# Shaping a minibinder for a bacterial CdiI protein

The target is a bacterial CdiI immunity protein domain-containing protein, and the surface the binder covers is built from helices and neighbouring loops. It offers leucines, a proline and a tryptophan to pack against, along with polar and acidic side chains. Every structure and binding outcome here is computed, and none is measured.

Target sequence: MSDVLALLDVFHRARDLVARPGNDFAWSSWRDGDHALEEIDAIILRLQRGEIPARQAMSILFAPTGPMQELSLSSGWGNRFLGLAEEFDAAIGDAP

Starting binder, 87 residues long: SFLGFLYSLKEALKKLKEEVSKSDLPEEVKKYKEKALEMAIAFVENVIIAYEEGKSEKWLRKELSEFMEDLEEKIKNFEEEYKRENQ

A model of the two together, with the target as the first chain:
């Protein structure tokens, strides 16, 4: 089952990378940095309240061609993203 | 070997990007495909690094397969939409 604390850690670390100045959003599905952070913060808020957001809503952000992967490749932190994606897969666990 | 496969894939993607660059495709389609292939090359490079750092081959194969399948679909959808908009 999903590990709320591990998910929180992963999303906080993802947020830090997305929030960095110098990210290139031109190829990302996200319109800009503010929209990206808004999406991530909504998930963090739910996790902080002990709620597990819909699996698909979290998984789409970490999808191999999802918006975070696109941003990481265009912004030069793709290797760090792969590390976070692996930790996300471990934290979210198998589908119930 | 998986590493040998990754290097071969990287080279194949580079050659495909060169072919797209030299093609007579519409400029907008050419730019989209070149960027998509550029991203695919960067992704494969990161997979190579991750594999050498000890990440699971099984996990990396899954991520790679999903990335390539989804990217191929995105390119196909872009081309189909361009064709509809420019008929």
């Amino acid at each position: 089952m999903s590990d709320v604390l591990a998910l929180l850690d992963v999303f906080h670390r993802a947020r830090d990378l997305v929030a960095r100045p110098g990210n290139d959003f031109a190829w990302s599905s996200w319109r800009d940095g503010d929209h990206a952070l808004e999406e991530i913060d909504a998930i963090i808020l739910r996790l902080q309240r002990g709620e597990i957001p819909a699996r698909q809503a979290m998984s789409i952000l970490f999808a191999p061609t999802g918006p975070m992967q696109e941003l990481s490749l265009s912004s030069g932190w793709g290797n760090r993203f792969l590390g976070l994606a692996e930790e996300f897969d471990a934290a979210i666990g198998d589908a119930p | 070997s998986f590493l040998g496969f990754l290097y071969s894939l990287k080279e194949a993607l580079k050659k495909l990007k060169e072919e797209v660059s030299k093609s007579d495709l519409p400029e907008e389609v050419k730019k989209y495909k070149e960027k998509a292939l550029e991203m695919a090359i960067a992704f494969v490079e990161n997979v190579i690094i991750a594999y050498e750092e000890g990440k699971s081959e099984k996990w990396l194969r899954k991520e790679l397969s999903e990335f390539m399948e989804d990217l191929e679909e995105k390119i196909k959808n872009f081309e189909e939409e361009y064709k509809r908009e420019n008929q």

The binder meets this surface with its second and third helices. Each design makes one or two replacements in the baseline, the best binder so far. Residues belong to the binder unless identified as the target's.

## 1. K35E and A36W

Together, K35E and A36W are predicted to weaken binding. In helix 2, K35 rests against target W27, while A36 has no stable contact. The variant cannot be placed reliably, so either the reversed charge or the added bulk could be responsible.

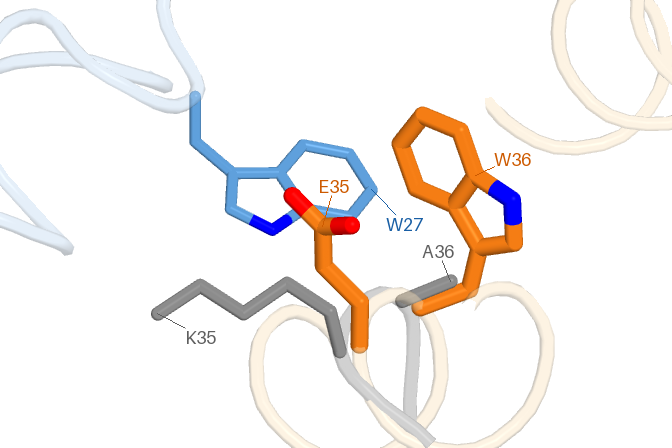
K35E and A36W overlaid on the baseline pose near target W27, with old side chains gray, new ones orange and target residues blue. The close-ups each come from a single predicted structure, whose polar contacts are dashed; a bond that most other predictions lack is treated as absent in the text.

## 2. K35F and K55R

The design with K35F and K55R scores below the baseline. It replaces the lysine on target W27 and a loop lysine that grazes target L82, G83 and E86. Phenylalanine can pack against tryptophan in principle, but no dependable pose emerges to show it doing so here.

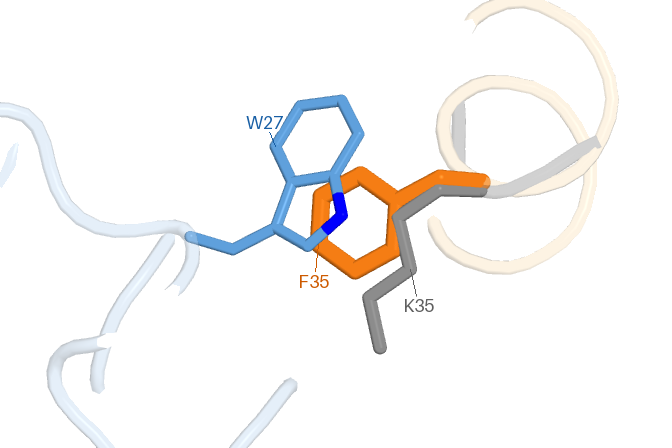
K35F beside target W27, overlaid on the baseline pose.

## 3. E53H

With E53H, predicted affinity is lower. E53, in helix 2, only brushes target N79, and the histidine variant's placement is uncertain. So light a contact does not explain the loss.

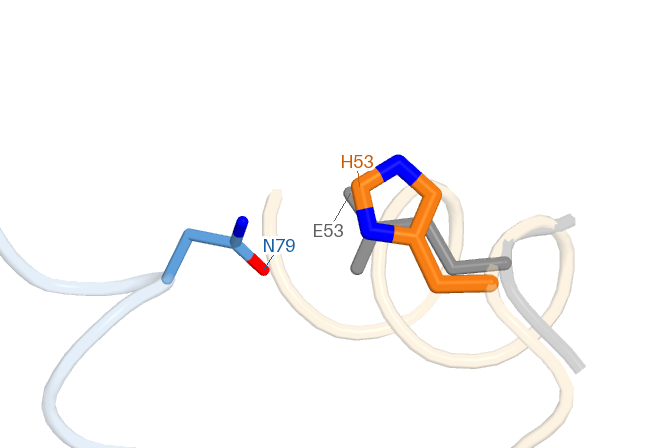
E53H near target N79, overlaid on the baseline pose.

## 4. K55R and S56N

The loop replacements K55R and S56N are predicted to strengthen binding. Where K55 only skimmed the surface, R55 packs against target E86 and forms a salt bridge with it. Position 56 hardly touches that glutamate before or after. Arginine's longer reach is a plausible explanation, though the pair changes together. Both enter the baseline.

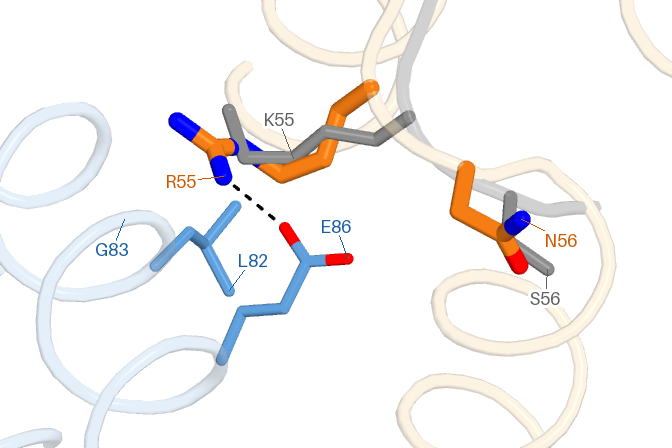
K55R and S56N with target L82, G83 and E86.

## 5. D70L

D70L sharply reduces predicted binding. D70, in helix 3, lies against target T65, and the leucine variant has no reliable pose. A purely hydrophobic side chain may be a poor match for this loop's hydroxyl and backbone groups.

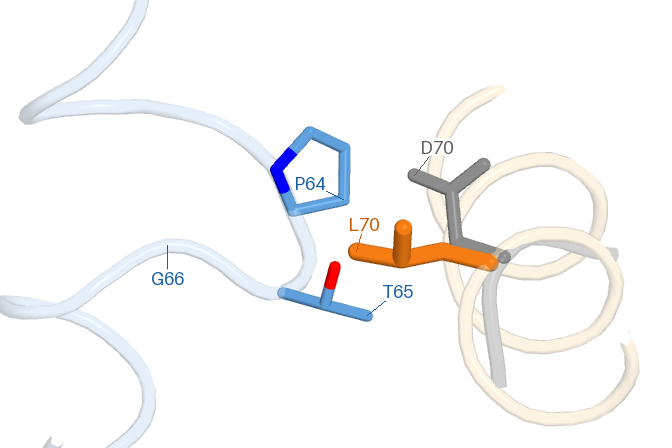
D70L near target P64, T65 and G66, overlaid on the baseline pose.

## 6. F67D

Predicted affinity is far lower with F67D. The helix 3 phenylalanine covers target P64 and T65, and without it the binder finds no convincing placement. Aromatic rings pack well on proline, an interaction that a small, charged aspartate probably cannot replace.

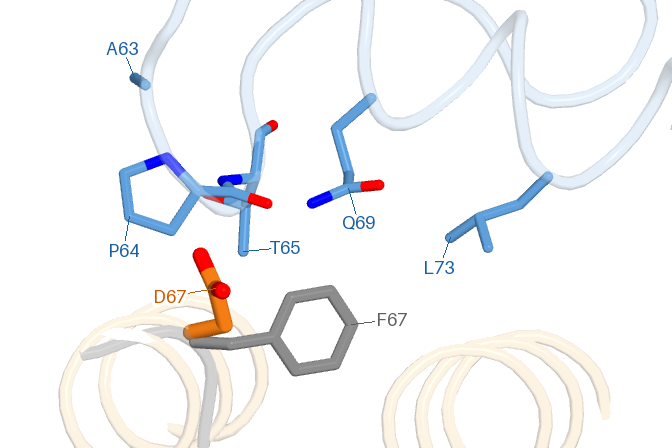
F67D near target P64, T65, Q69 and L73, overlaid on the baseline pose.

## 7. W59F and D70S

Combining W59F and D70S gives a design that scores far below the baseline. In helix 3, W59 spans target L82, A85 and E86 and hydrogen-bonds to target D89. Phenylalanine is smaller and lacks the ring NH for that bond, while serine shortens the side chain facing target T65. The new pose is uncertain, and either replacement could be at fault.

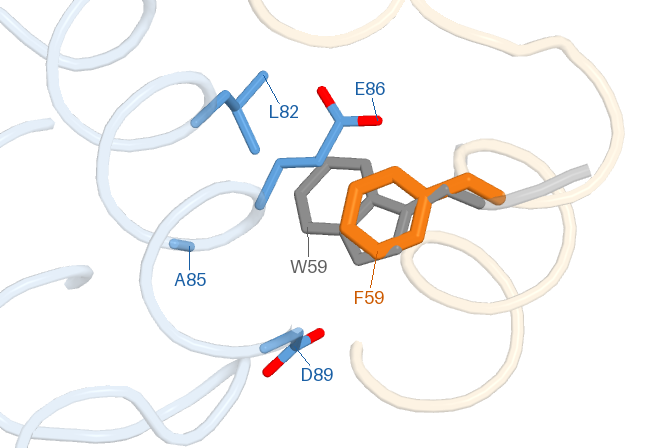
W59F near target L82, A85, E86 and D89, overlaid on the baseline pose.

## 8. K35N and N46L

K35N with N46L is predicted to weaken binding greatly. In the baseline, K35 contacts target W27, and N46, also in helix 2, sits against target G78 and N79. Asparagine may be too short at the first site, or leucine too bulky at the second, but there is no trustworthy pose to tell.

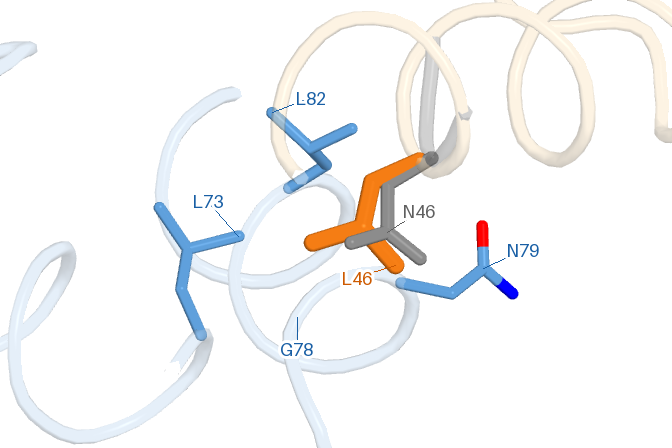
N46L near target L73, G78, N79 and L82, overlaid on the baseline pose.

## 9. A42W and F43H

After A42W and F43H, predicted binding is much reduced. These helix 2 neighbours face target L73: A42 grazes it, while F43 packs on it and on target Q69. The variant has no clear placement. Tryptophan may crowd the site, and histidine may be too polar to stand in for phenylalanine.

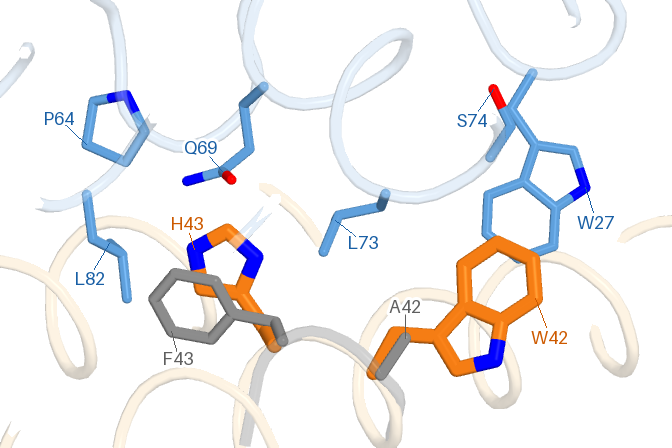
A42W and F43H near target W27, Q69, L73 and L82, overlaid on the baseline pose.

## 10. E53S

The E53S design scores far below the baseline. In the current baseline, E53 hydrogen-bonds to target N79. Serine is probably too short to keep that bond, although its contacts cannot be modelled reliably. Since histidine also loses here, glutamate's combination of reach and charge seems to matter.

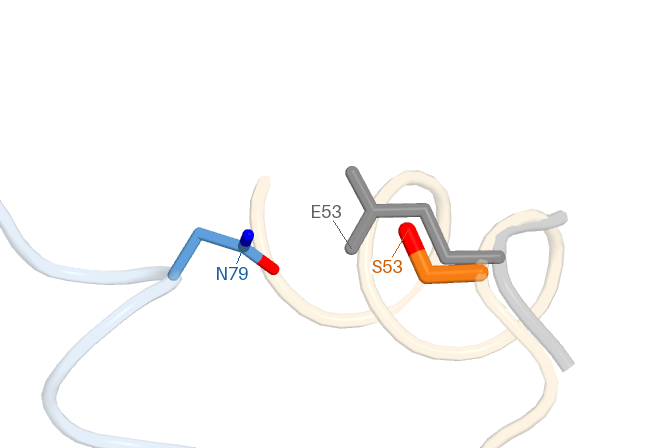
E53S near target N79, overlaid on the baseline pose.

## 11. N46S

With N46S, predicted affinity is much higher. Asparagine touched target G78 and N79, whereas serine touches only the glycine. New packing appears along helix 2, however: A42 on target L73, V47 on target L82 and I49 on target N79.

Glycine has no side chain, so a small residue opposite it may let the two helices settle closer together. S46 joins the baseline.

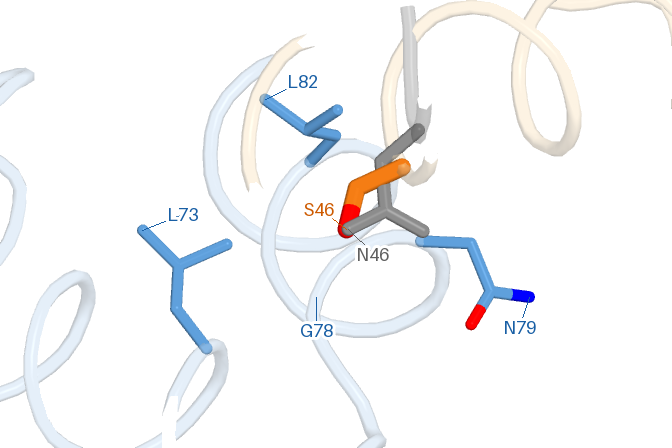
N46S with target L73, G78, N79 and L82.

## 12. E38K and E66Q

E38K and E66Q together improve predicted binding. Position 38 still packs on target W27 and position 66 on target P64. Hydrogen bonds are lost between the N56 backbone and target E86, and between D70 and target T65, so the contacts do not explain the gain. A less negative binder may simply suit this acidic target. Both replacements carry forward.

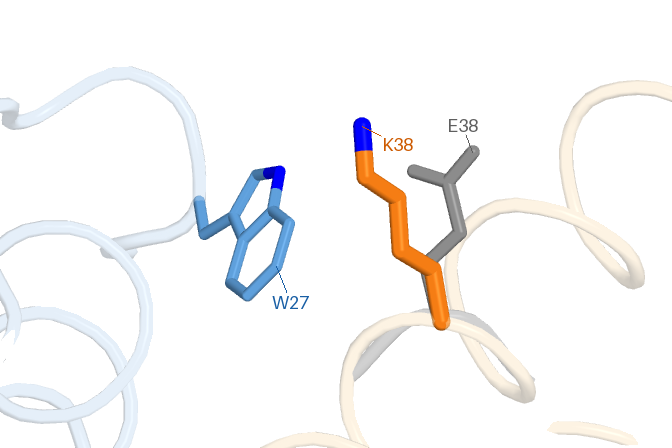
E38K beside target W27.

## 13. S46Y and F67M

Predicted affinity is far lower with S46Y and F67M. S46 faces target G78, while F67 now reaches target P64, T65, Q69 and L73. Tyrosine could obstruct the close approach to the glycine, and methionine gives up a broad, flat ring. No credible pose emerges, and the two effects cannot be separated.

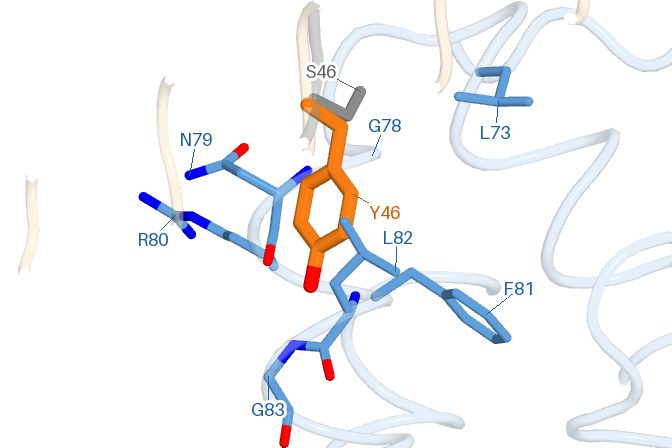
S46Y near target L73, G78, N79 and L82, overlaid on the baseline pose.

## 14. K38E and V47L

The pair K38E and V47L is predicted to weaken binding substantially. Both positions keep their partners, target W27 and L82 respectively, but F43 loses target L82 and A50 loses target N79. The longer leucine may prop the helices apart, and the restored negative charge may also contribute.

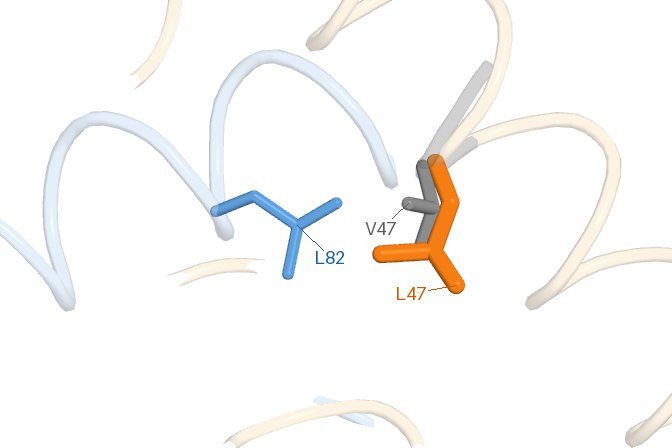
V47L against target L82.

## 15. N56S

N56S leaves predicted binding essentially unchanged. N56 only brushes target E86, while the restored serine makes a backbone hydrogen bond to it, with no evident benefit. This suggests that R55 supplies the gain in design 4. The baseline keeps N56.

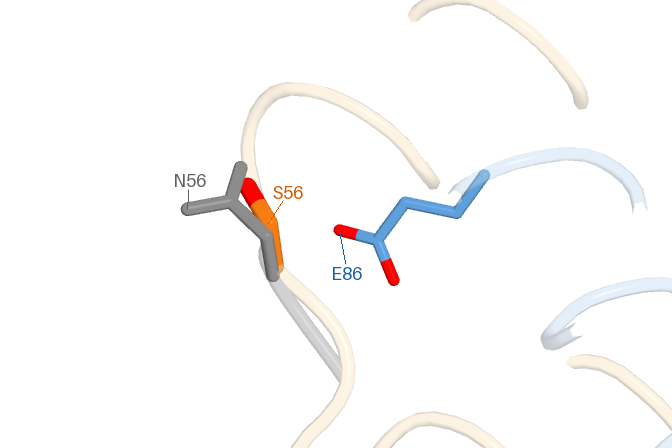
N56S beside target E86.

## 16. M39Y

M39Y scores far below the baseline. From helix 2, M39 packs against target W27, E70 and L73, but tyrosine holds no lasting contact. F43 also loses target L82, and F67 loses target L73. Flexible methionine apparently fits a space that a rigid ring cannot, and the disturbance spreads.

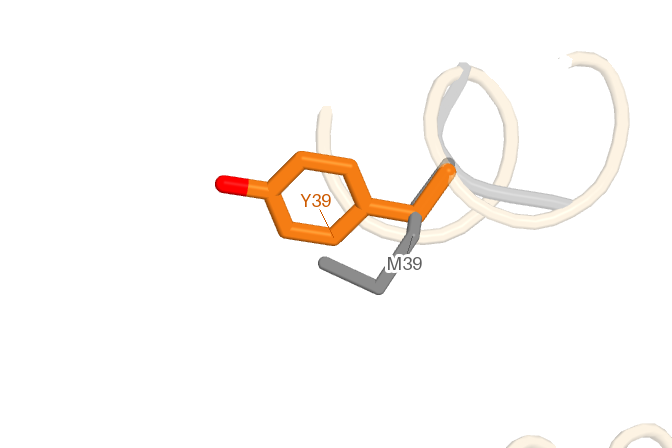
M39Y with the old binder overlaid on the new pose and no target residue near enough to draw.

## 17. D70H

With D70H, predicted affinity is about the same. Histidine keeps the contact with target T65, adds packing on target P64 and hydrogen-bonds to that proline's backbone. The N56 backbone regains its bond to target E86, but F43 loses target L82, so gains and losses may cancel. D70 stays in the baseline.

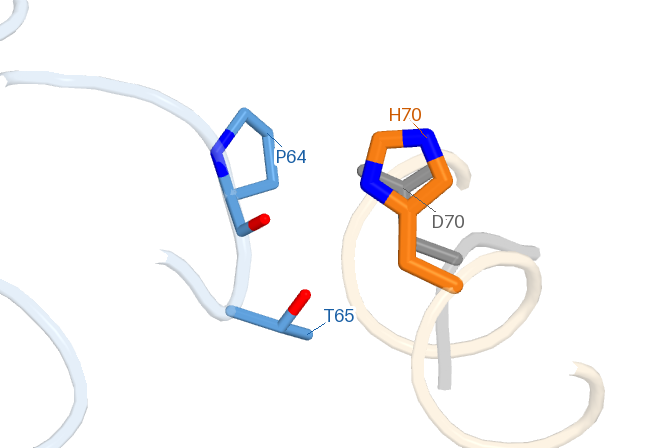
D70H with target P64 and T65.

## What this target wants from a binder

The best binder is design 12, which carries E38K, N46S, K55R, S56N and E66Q. It scores far above the start, and its interface is predicted with confidence.

Final sequence: SFLGFLYSLKEALKKLKEEVSKSDLPEEVKKYKEKALKMAIAFVESVIIAYEEGRNEKWLRKELSQFMEDLEEKIKNFEEEYKRENQ

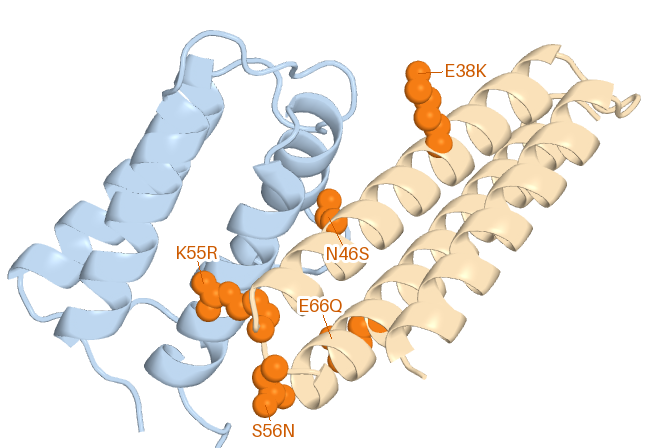
The final complex, with the target pale blue, the binder pale orange and side chains that differ from the start as orange spheres.

Along helix 2, the predictions favor a close fit: a small serine at 46 opposite target G78, flexible methionine at 39, and hydrophobic packing from A42, F43 and V47 across target L73 and L82. On helix 3, they favor keeping aromatic F67 over target P64 and T65, and W59 between target L82 and D89. The evidence for positions 42, 43, 47 and 59 comes only from paired replacements.

Around this core, they favor glutamate at 53 for target N79 and arginine at 55 for salt bridges with target E86 and E87. Paired replacements also point to lysines at 35 and 38 beside target W27, and neutral glutamine at 66. Position 56 accepts serine or asparagine, and position 70 accepts aspartate or histidine.

The predictions argue against tyrosine at 39, histidine or serine at 53, aspartate at 67 and leucine at 70. Less certainly, they also discourage extra bulk at 42, 46 or 47, where leaving room appears to help neighbouring side chains reach the target.